Mutating a minibinder against a bacterial DUF2442 domain-containing protein

Target, a bacterial DUF2442 domain-containing protein: MYEHEGICYAETTSPGIRIIAVKPLPNRMLRVTFSNGEIRRFDTKKLKGPAFAPLAEDAVFENPIIFHGILTWADGTIDVAPETVYAESQIDEEVSA

Starting minibinder: PRIYFYFPFFSAFRNGDPEREDKVLNSVLEVAKRLREFPKEDQEELKEIFKYFIKQGKKIAASTGNQRLADAVQKVKDLLRGQGFDIDDE

The two are predicted to dock like this:
């Protein structure tokens, strides 16, 4: 990424990826569809810190909302960068096959 | 040009992660300063994102005592007003 007219593009190696859809799976996993067409599995247990502690409750975990390409829960109080989800996810071969 | 910046991820502020907090705040402030320079479609999406930042940022700053977040929320409001945008909390 490079600076363009004083706007600092993030230091991400991901090309501005957005989350289009998400489906909760067993074991705190999500099936995530990205703007580049990839479908990946993301283990939400990789999310560390008190901000993500509420995801231990089924009522929170099972009700994600996508807001402008961003994965959120609990009325937007829990959010995760799509680049983080992408980098920490694995290709979902059972769905993509 | 499409905007690729750190979305105002409030999880960083709830976790107390100063490195991520800095990235979020710098990105938000830089984009807010230059909102009028973006294509009009992008300005509309950015206005919605900034409304979200102001609303949630106030709540999170109050609950965490994070003064940097509180200051950034106020600065974004001032920057948008200075560029002629309507802000609910005028």
């Amino acid at each position: 990424m490079y600076e363009h007219e004083g706007i600092c593009y993030a230091e991400t190696t991901s090309p501005g990826i957005r989350i289009i859809a998400v489906k909760p799976l067993p074991n705190r996993m999500l099936r995530v569809t990205f703007s580049n067409g990839e479908i990946r599995r993301f283990d939400t247990k990789k999310l560390k810190g008190p901000a993500f502690a509420p995801l231990a409750e089924d009522a929170v975990f099972e009700n994600p909302i996508i807001f402008h390409g961003i994965l959120t829960w609990a009325d937007g109080t829990i959010d995760v960068a799509p680049e983080t989800v992408y980098a920490e996810s694995q290709i979902d071969e059972e769905v993509s096959a | 040009p499409r905007i690729y910046f750190y979305f105002p991820f409030f999880s960083a502020f709830r976790n107390g992660d100063p490195e991520r907090e800095d990235k979020v705040l710098n990105s938000v402030l830089e984009v807010a300063k230059r909102l009028r320079e973006f294509p009009k479609e992008d300005q509309e999406e950015l206005k919605e994102i900034f409304k979200y930042f102001i609303k949630q940022g106030k709540k999170i700053a109050a609950s965490t005592g994070n003064q940097r977040l509180a200051d950034a929320v106020q600065k974004v409001k001032d920057l948008l007003r200075g560029q002629g945008f309507d802000i609910d909390d005028e």

All structures and outcomes here were computed rather than measured, with each effect judged from how a predicted interface was rated.

1. Q56N shortened a side chain in the binder's third helix, where Gln56 had hydrogen-bonded to the backbone of target Asp75. The variant was a better predicted binder and became the template, the design on which further mutations were made. The pose shifted, and Asn56 only grazed target Asp75 and Gly76. The shorter amide may have let the helix settle more comfortably, but the contacts alone did not explain the gain.

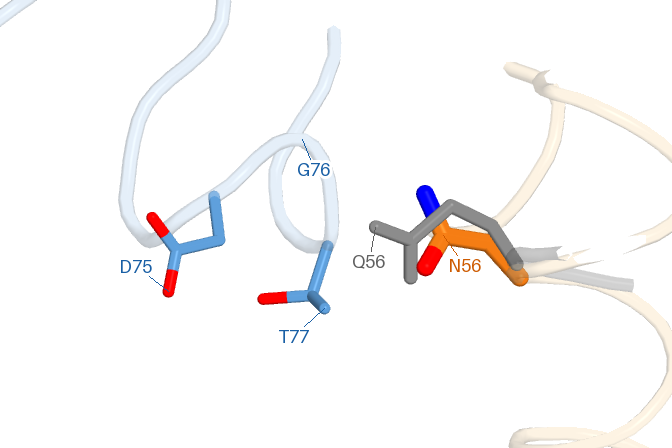
Q56N near target Asp75, Gly76 and Thr77, with the old side chain in gray, the new one in orange and target residues in blue. These views use one predicted model apiece and draw its polar contacts as dashes; the text follows the consensus of the predictions, so the two can differ.

2. E45H+E48G replaced two glutamates in the third helix. Both had packed against and hydrogen-bonded to target His68, and Glu45 also made a salt bridge with target Arg18. This gave a poorer predicted binder. No reliable pose emerged, so the new contacts were unknown. Losing both carboxylates could have mattered, as could putting a flexible glycine into a helix.

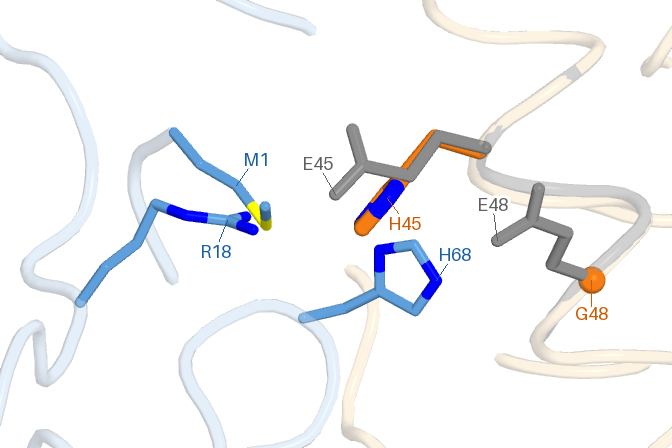
E45H+E48G laid onto the earlier pose, beside target Met1, Arg18 and His68.

3. E45L changed only the glutamate that contacted target Arg18 and His68. Predicted binding was essentially unchanged, and the template stayed. In a shifted pose, Leu45 still rested on target His68 without the salt bridge or hydrogen bond, while binder Phe5 reached target Ile70. The charge at position 45 therefore seemed dispensable, or at least replaceable by packing.

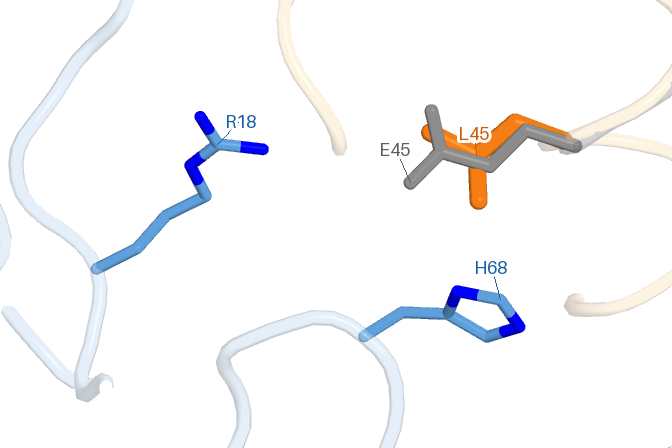
E45L with target Arg18 and His68.

4. F10M altered the binder's first helix, where Phe10 had engaged the target through a backbone hydrogen bond to Asp79. A better predicted binder resulted, and it became the template. Met10 kept that bond and also packed on target Thr77, which its flexible chain probably reached more easily than a rigid ring could. As the pose moved, binder Arg14, Pro39 and Asn56 gained contacts with the target's Thr77 backbone, Ile7 and Gly76, respectively, while binder Ile49 left target His68.

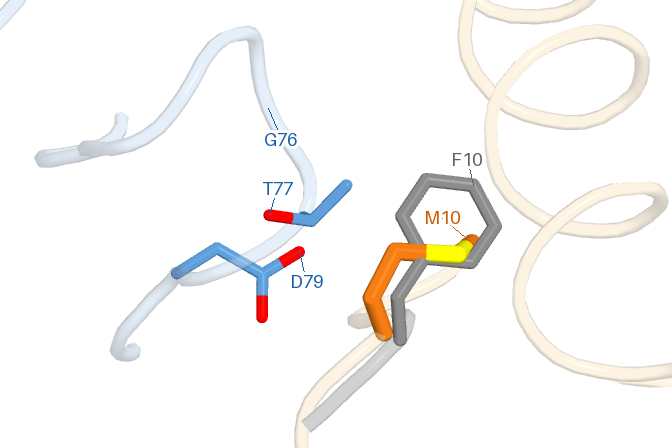
F10M beside target Gly76, Thr77 and Asp79.

5. F5N+M10R changed Phe5, in the binder's N-terminal loop, which had only brushed target Tyr9, and Met10, which lay on target Thr77 and bonded through its backbone to target Asp79. The pair made a far poorer predicted binder. There was no trustworthy pose to inspect. A charged arginine may have suited the Thr77 contact badly, but the loss of the hydrophobic ring at position 5 could also have contributed.

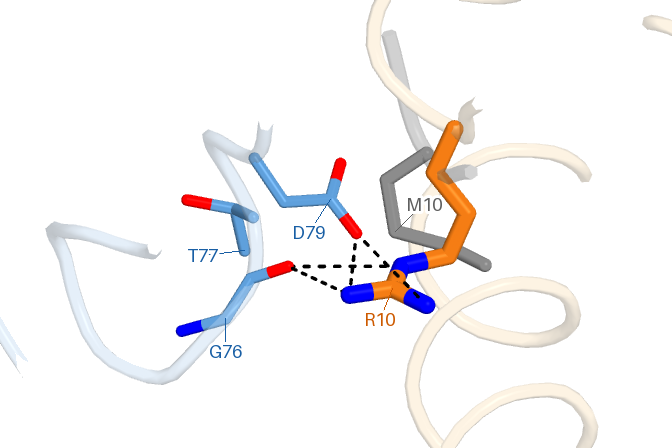
M10R with target Gly76, Thr77 and Asp79.

6. Y4A+K55Q removed a loop tyrosine that had packed on target Glu11 and a third-helix lysine that had paired with target Asp75. The variant was neither a better nor a poorer predicted binder and was not kept. Ala4 skimmed target Ile7 and Cys8, Gln55 had no stable partner, and binder Lys59 also lost its salt bridge to target Asp75. In the shifted pose, binder Phe5 met target Cys8 and binder Tyr6 replaced Pro39 on target Ile7. Either the lost interactions were worth little or the new packing offset them.

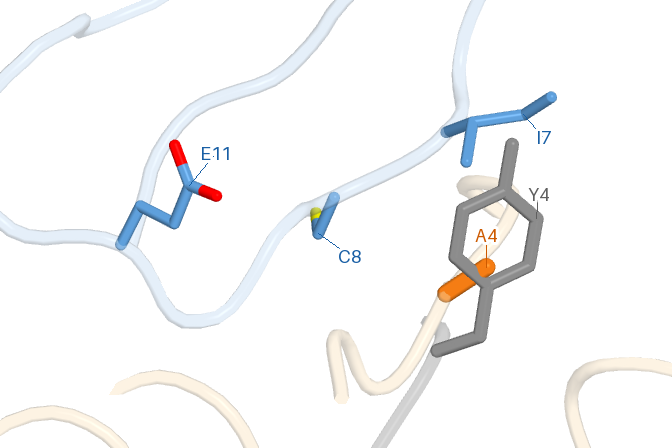
Y4A near target Ile7, Cys8 and Glu11.

7. R14I swapped out a first-helix arginine that had packed on target Ala51 and hydrogen-bonded to the backbone of target Thr77. The result was a better predicted binder, carried forward as the template. Ile14 lay against both Pro50 and Ala51 of the target, while binder Pro39 lost touch with target Ile7. These small nonpolar helix residues probably suited a compact hydrophobic neighbor well enough to outweigh the lost hydrogen bond.

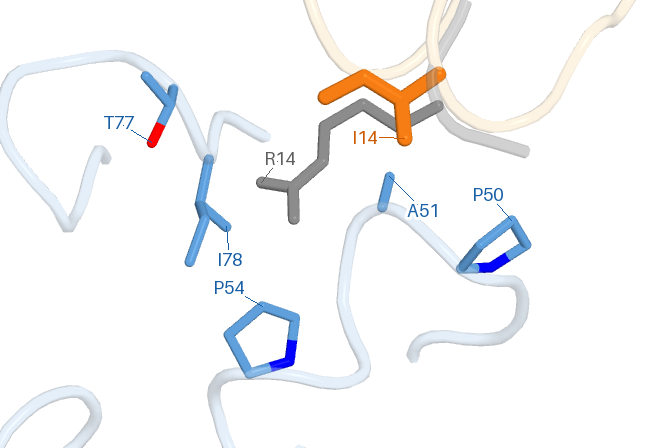
R14I among target Pro50, Ala51, Pro54, Thr77 and Ile78.

8. Y4H+F5L changed adjacent loop residues. Tyr4 had been packing on target Cys8 and Ala10, whereas Phe5 had no consistent contact. Together the mutations produced a better predicted binder, and both entered the template. His4 and Leu5 made only glancing contact with target Cys8 and Ala10, respectively. Elsewhere, binder Met10 regained its packing on target Thr77, and binder Glu48 met target Phe67. The benefit may thus have been indirect, and it could not be assigned to either mutation.

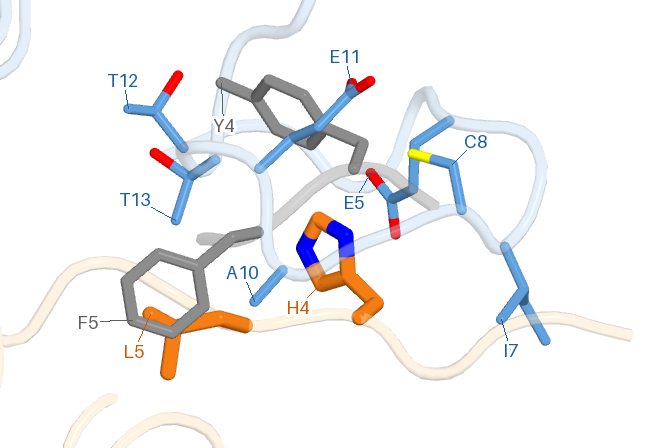
Y4H+F5L with target residues including Ile7, Cys8, Ala10 and Glu11.

9. F7P put proline in place of the loop phenylalanine that had rested on target Phe67 and Ile70. This was a much poorer predicted binder. Pro7 touched both residues and target His68, but the pose moved, bringing binder Tyr6 to the target's Ile17 backbone, Ile70 and Pro82. Binder Met10, Asn15 and Glu48 lost their contacts with the target's Thr77, Lys48 backbone and Phe67, respectively. Proline offers less surface and restricts the backbone, so it probably reshaped the loop at the expense of established contacts.

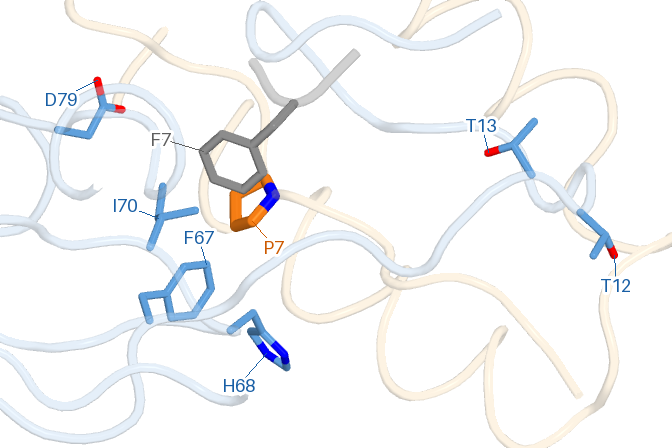
F7P beside target Phe67, His68, Ile70 and Asp79.

10. R2H+F9I replaced Arg2, which had just reached target Ile7, and Phe9, a loop residue spanning target Ile70, Asp79, Val80 and Ala81. The combination was a poorer predicted binder. His2 found no lasting contact, and Ile9 no longer reached target Ile70. The shifted binder gained contacts at target His68 but lost those of Met10 with target Thr77, Glu48 with target Phe67 and Asn56 with the target's Asp75 backbone. Reduced coverage at position 9 was a plausible cause, though Arg2 had changed too.

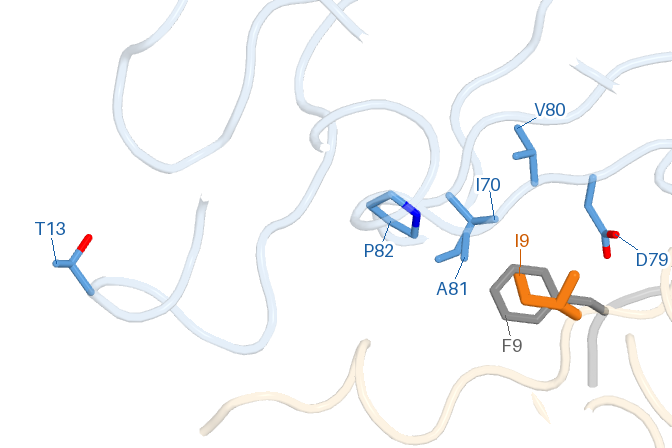
F9I with target Ile70, Asp79, Val80, Ala81 and Pro82.

11. R2Q changed just the N-terminal arginine, whose contact with target Ile7 had been marginal. It yielded a poorer predicted binder. Gln2 made no regular contact with the target, and the rest of the interface looked the same. Arginine's charge or length may have helped, but the contacts offered little explanation.

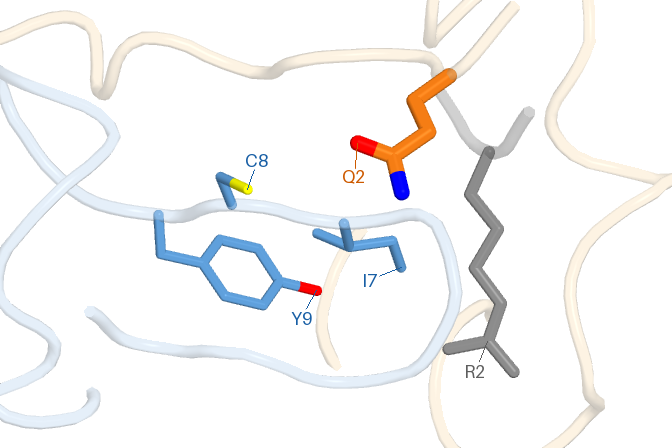
R2Q near target Ile7, Cys8 and Tyr9.

12. F7P+K23R combined replacement of the ring on target Phe67 and Ile70 with a conservative change at second-helix Lys23, which had no steady partner on the target. The variant came out a poorer predicted binder. Pro7 again touched target Phe67, His68 and Ile70, while Arg23 stayed unengaged. The pose shifted, binder His4 and Tyr6 reached target Gly16 and Ile17, and binder Met10 and Glu48 left target Thr77 and Phe67. Proline was the likely cause, although the contacts did not show why the drop was smaller than with F7P alone.

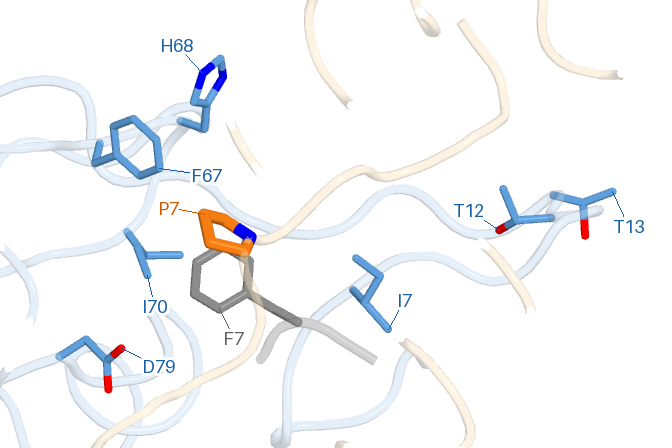
F7P with target residues including Phe67, His68 and Ile70.

13. F7P+E48D altered two residues that had both packed on target Phe67, with Phe7 also touching target Ile70 and Glu48 touching target His68. A far poorer predicted binder was the outcome. Pro7 and Tyr6 made much the same contacts as with F7P alone, and Asp48 packed on and hydrogen-bonded to target His68 but missed target Phe67. In the altered pose, binder Met10 and Ser11 came off target Thr77 and Phe52. Since proline alone had caused a large drop, the aspartate's share was unclear.

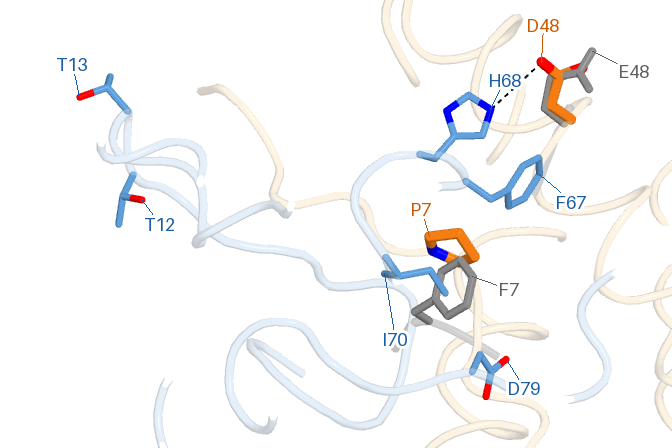
F7P+E48D around target Phe67, His68 and Ile70.

14. L5Y+D42I changed Leu5, lightly in touch with target Ala10, and third-helix Asp42, which had no persistent contact. The template gave rise to a poorer predicted binder. Tyr5 packed on target Ala10 and Arg18, Ile42 remained unengaged, and binder Phe7 reached target Asp79. The shift cost binder Met10, Glu48 and Asn56 their contacts with target Thr77, Phe67 and Asp75. The larger ring may have pulled the binder out of position, but an effect of Ile42 could not be excluded.

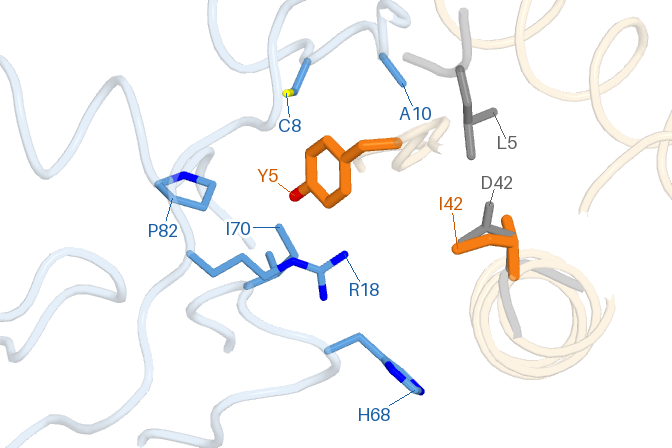
L5Y+D42I with the old binder laid onto the new pose, near target Ala10, Arg18, His68 and Ile70.

15. E48D by itself trimmed one methylene from the glutamate lying against target Phe67 and His68. That made a poorer predicted binder. With the pose shifted, Asp48 packed on and hydrogen-bonded to target His68 but fell short of target Phe67. Because the charge was preserved, reach probably mattered here, and aspartate's weaker preference for helices may have added to the loss.

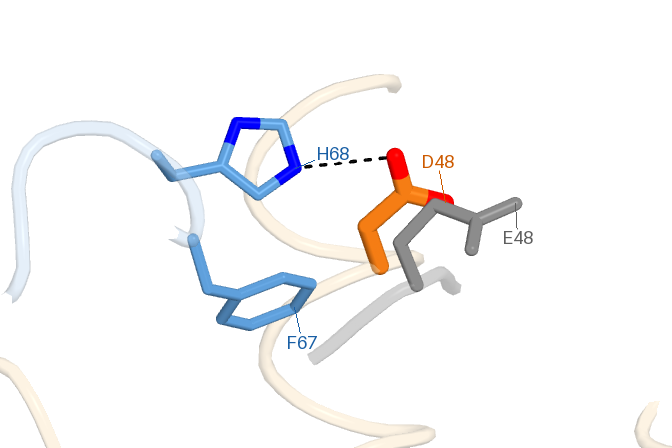
E48D beside target Phe67 and His68.

16. Y6S+M10H replaced loop residue Tyr6, which had no stable target contact, and Met10, with its packing on target Thr77 and backbone bond to target Asp79. The variant proved a much poorer predicted binder. Ser6 hydrogen-bonded to target Glu83, and His10 added a bond to target Asp79 but did not pack on target Thr77. As the pose changed, binder His4 and Ile49 met target Gly16 and His68, while binder Phe9, Glu48 and Asn56 left target Ile70, Phe67 and Asp75. The new polar bonds apparently could not replace the lost packing, though neither mutation was tested alone.

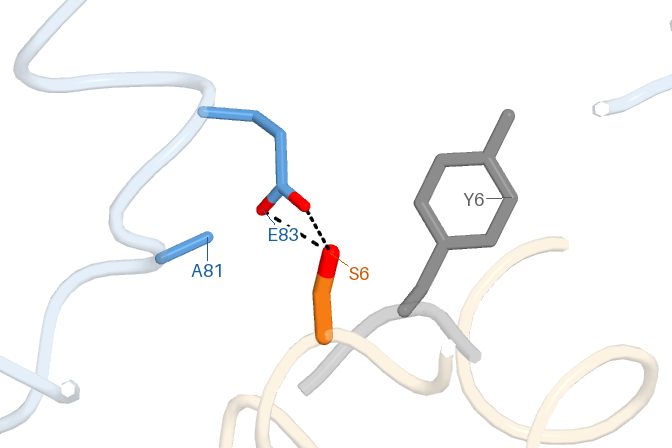
Y6S with the old binder laid onto the new pose, beside target Ala81 and Glu83.

17. F9I alone replaced the ring covering target Ile70, Asp79, Val80 and Ala81. It was a poorer predicted binder than the template. Ile9 this time kept target Ile70 but missed Val80. The shifted binder hydrogen-bonded to target His68 through Glu45 and Glu48, while its Met10, Glu48 and Asn56 again lost target Thr77, Phe67 and Asp75. In both variants that carried it, isoleucine seemed too small to span this patch.

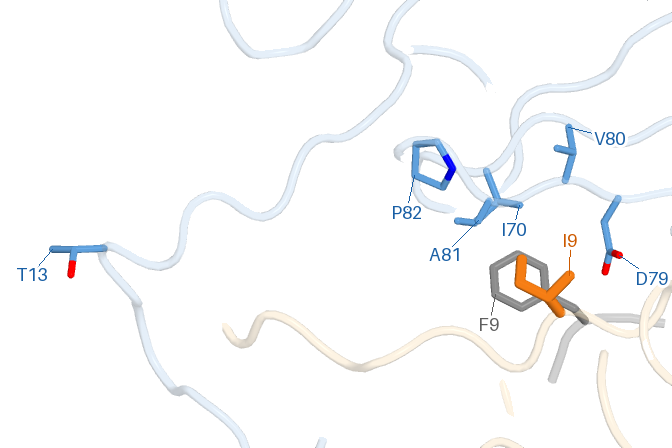
F9I against target Ile70, Asp79, Val80, Ala81 and Pro82.

The best design was variant 8, carrying Y4H+F5L+F10M+R14I+Q56N. It was a far better predicted binder than the starting design, with a confidently modelled interface.

Final sequence: PRIHLYFPFMSAFINGDPEREDKVLNSVLEVAKRLREFPKEDQEELKEIFKYFIKNGKKIAASTGNQRLADAVQKVKDLLRGQGFDIDDE

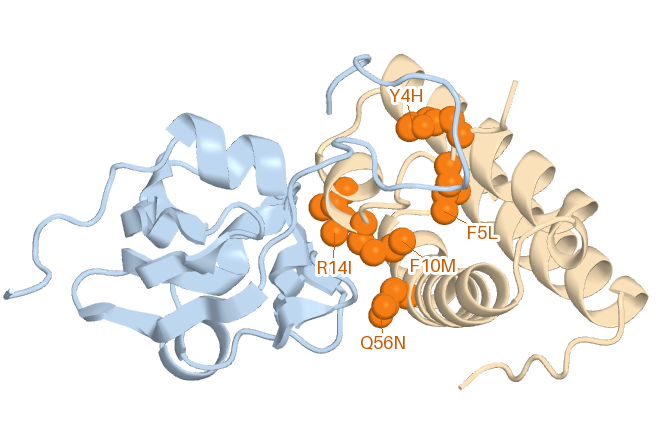
The final complex, with the target in pale blue, the binder in pale orange and side chains that differ from the start as orange spheres.

For this target, the predictions favored broad hydrophobic coverage from the binder's loop and first helix. That meant aromatic rings at position 7, on target Phe67 and Ile70, and at position 9, across target Ile70 and Asp79 to Ala81. It also meant flexible methionine at 10 on target Thr77 and compact isoleucine at 14 on target Pro50 and Ala51. Binder Ser11 and Tyr52 hydrogen-bonded to target Asp79, and binder Asn15 to the backbone of target Lys48 and Ala51, although these three positions were never varied.

In the third helix, the predictions favored a side chain at 48 with glutamate's reach to target Phe67, and asparagine at 56, which in the final model bonded to the target's Asp75 backbone. The salt bridges from binder Glu45 to target Arg18, and from binder Lys55 and Lys59 to target Asp75, appeared negotiable. Near the N-terminus, Arg2 and the His4 and Leu5 pair were preferred despite their light contacts.

The predictions argued against proline at 7, isoleucine at 9, aspartate at 48 and glutamine at 2. Arginine or histidine at 10 was also suspect, though each was tried only alongside another mutation. Extra hydrogen bonds generally did not pay when they came at the cost of packing on target Phe67 and Thr77.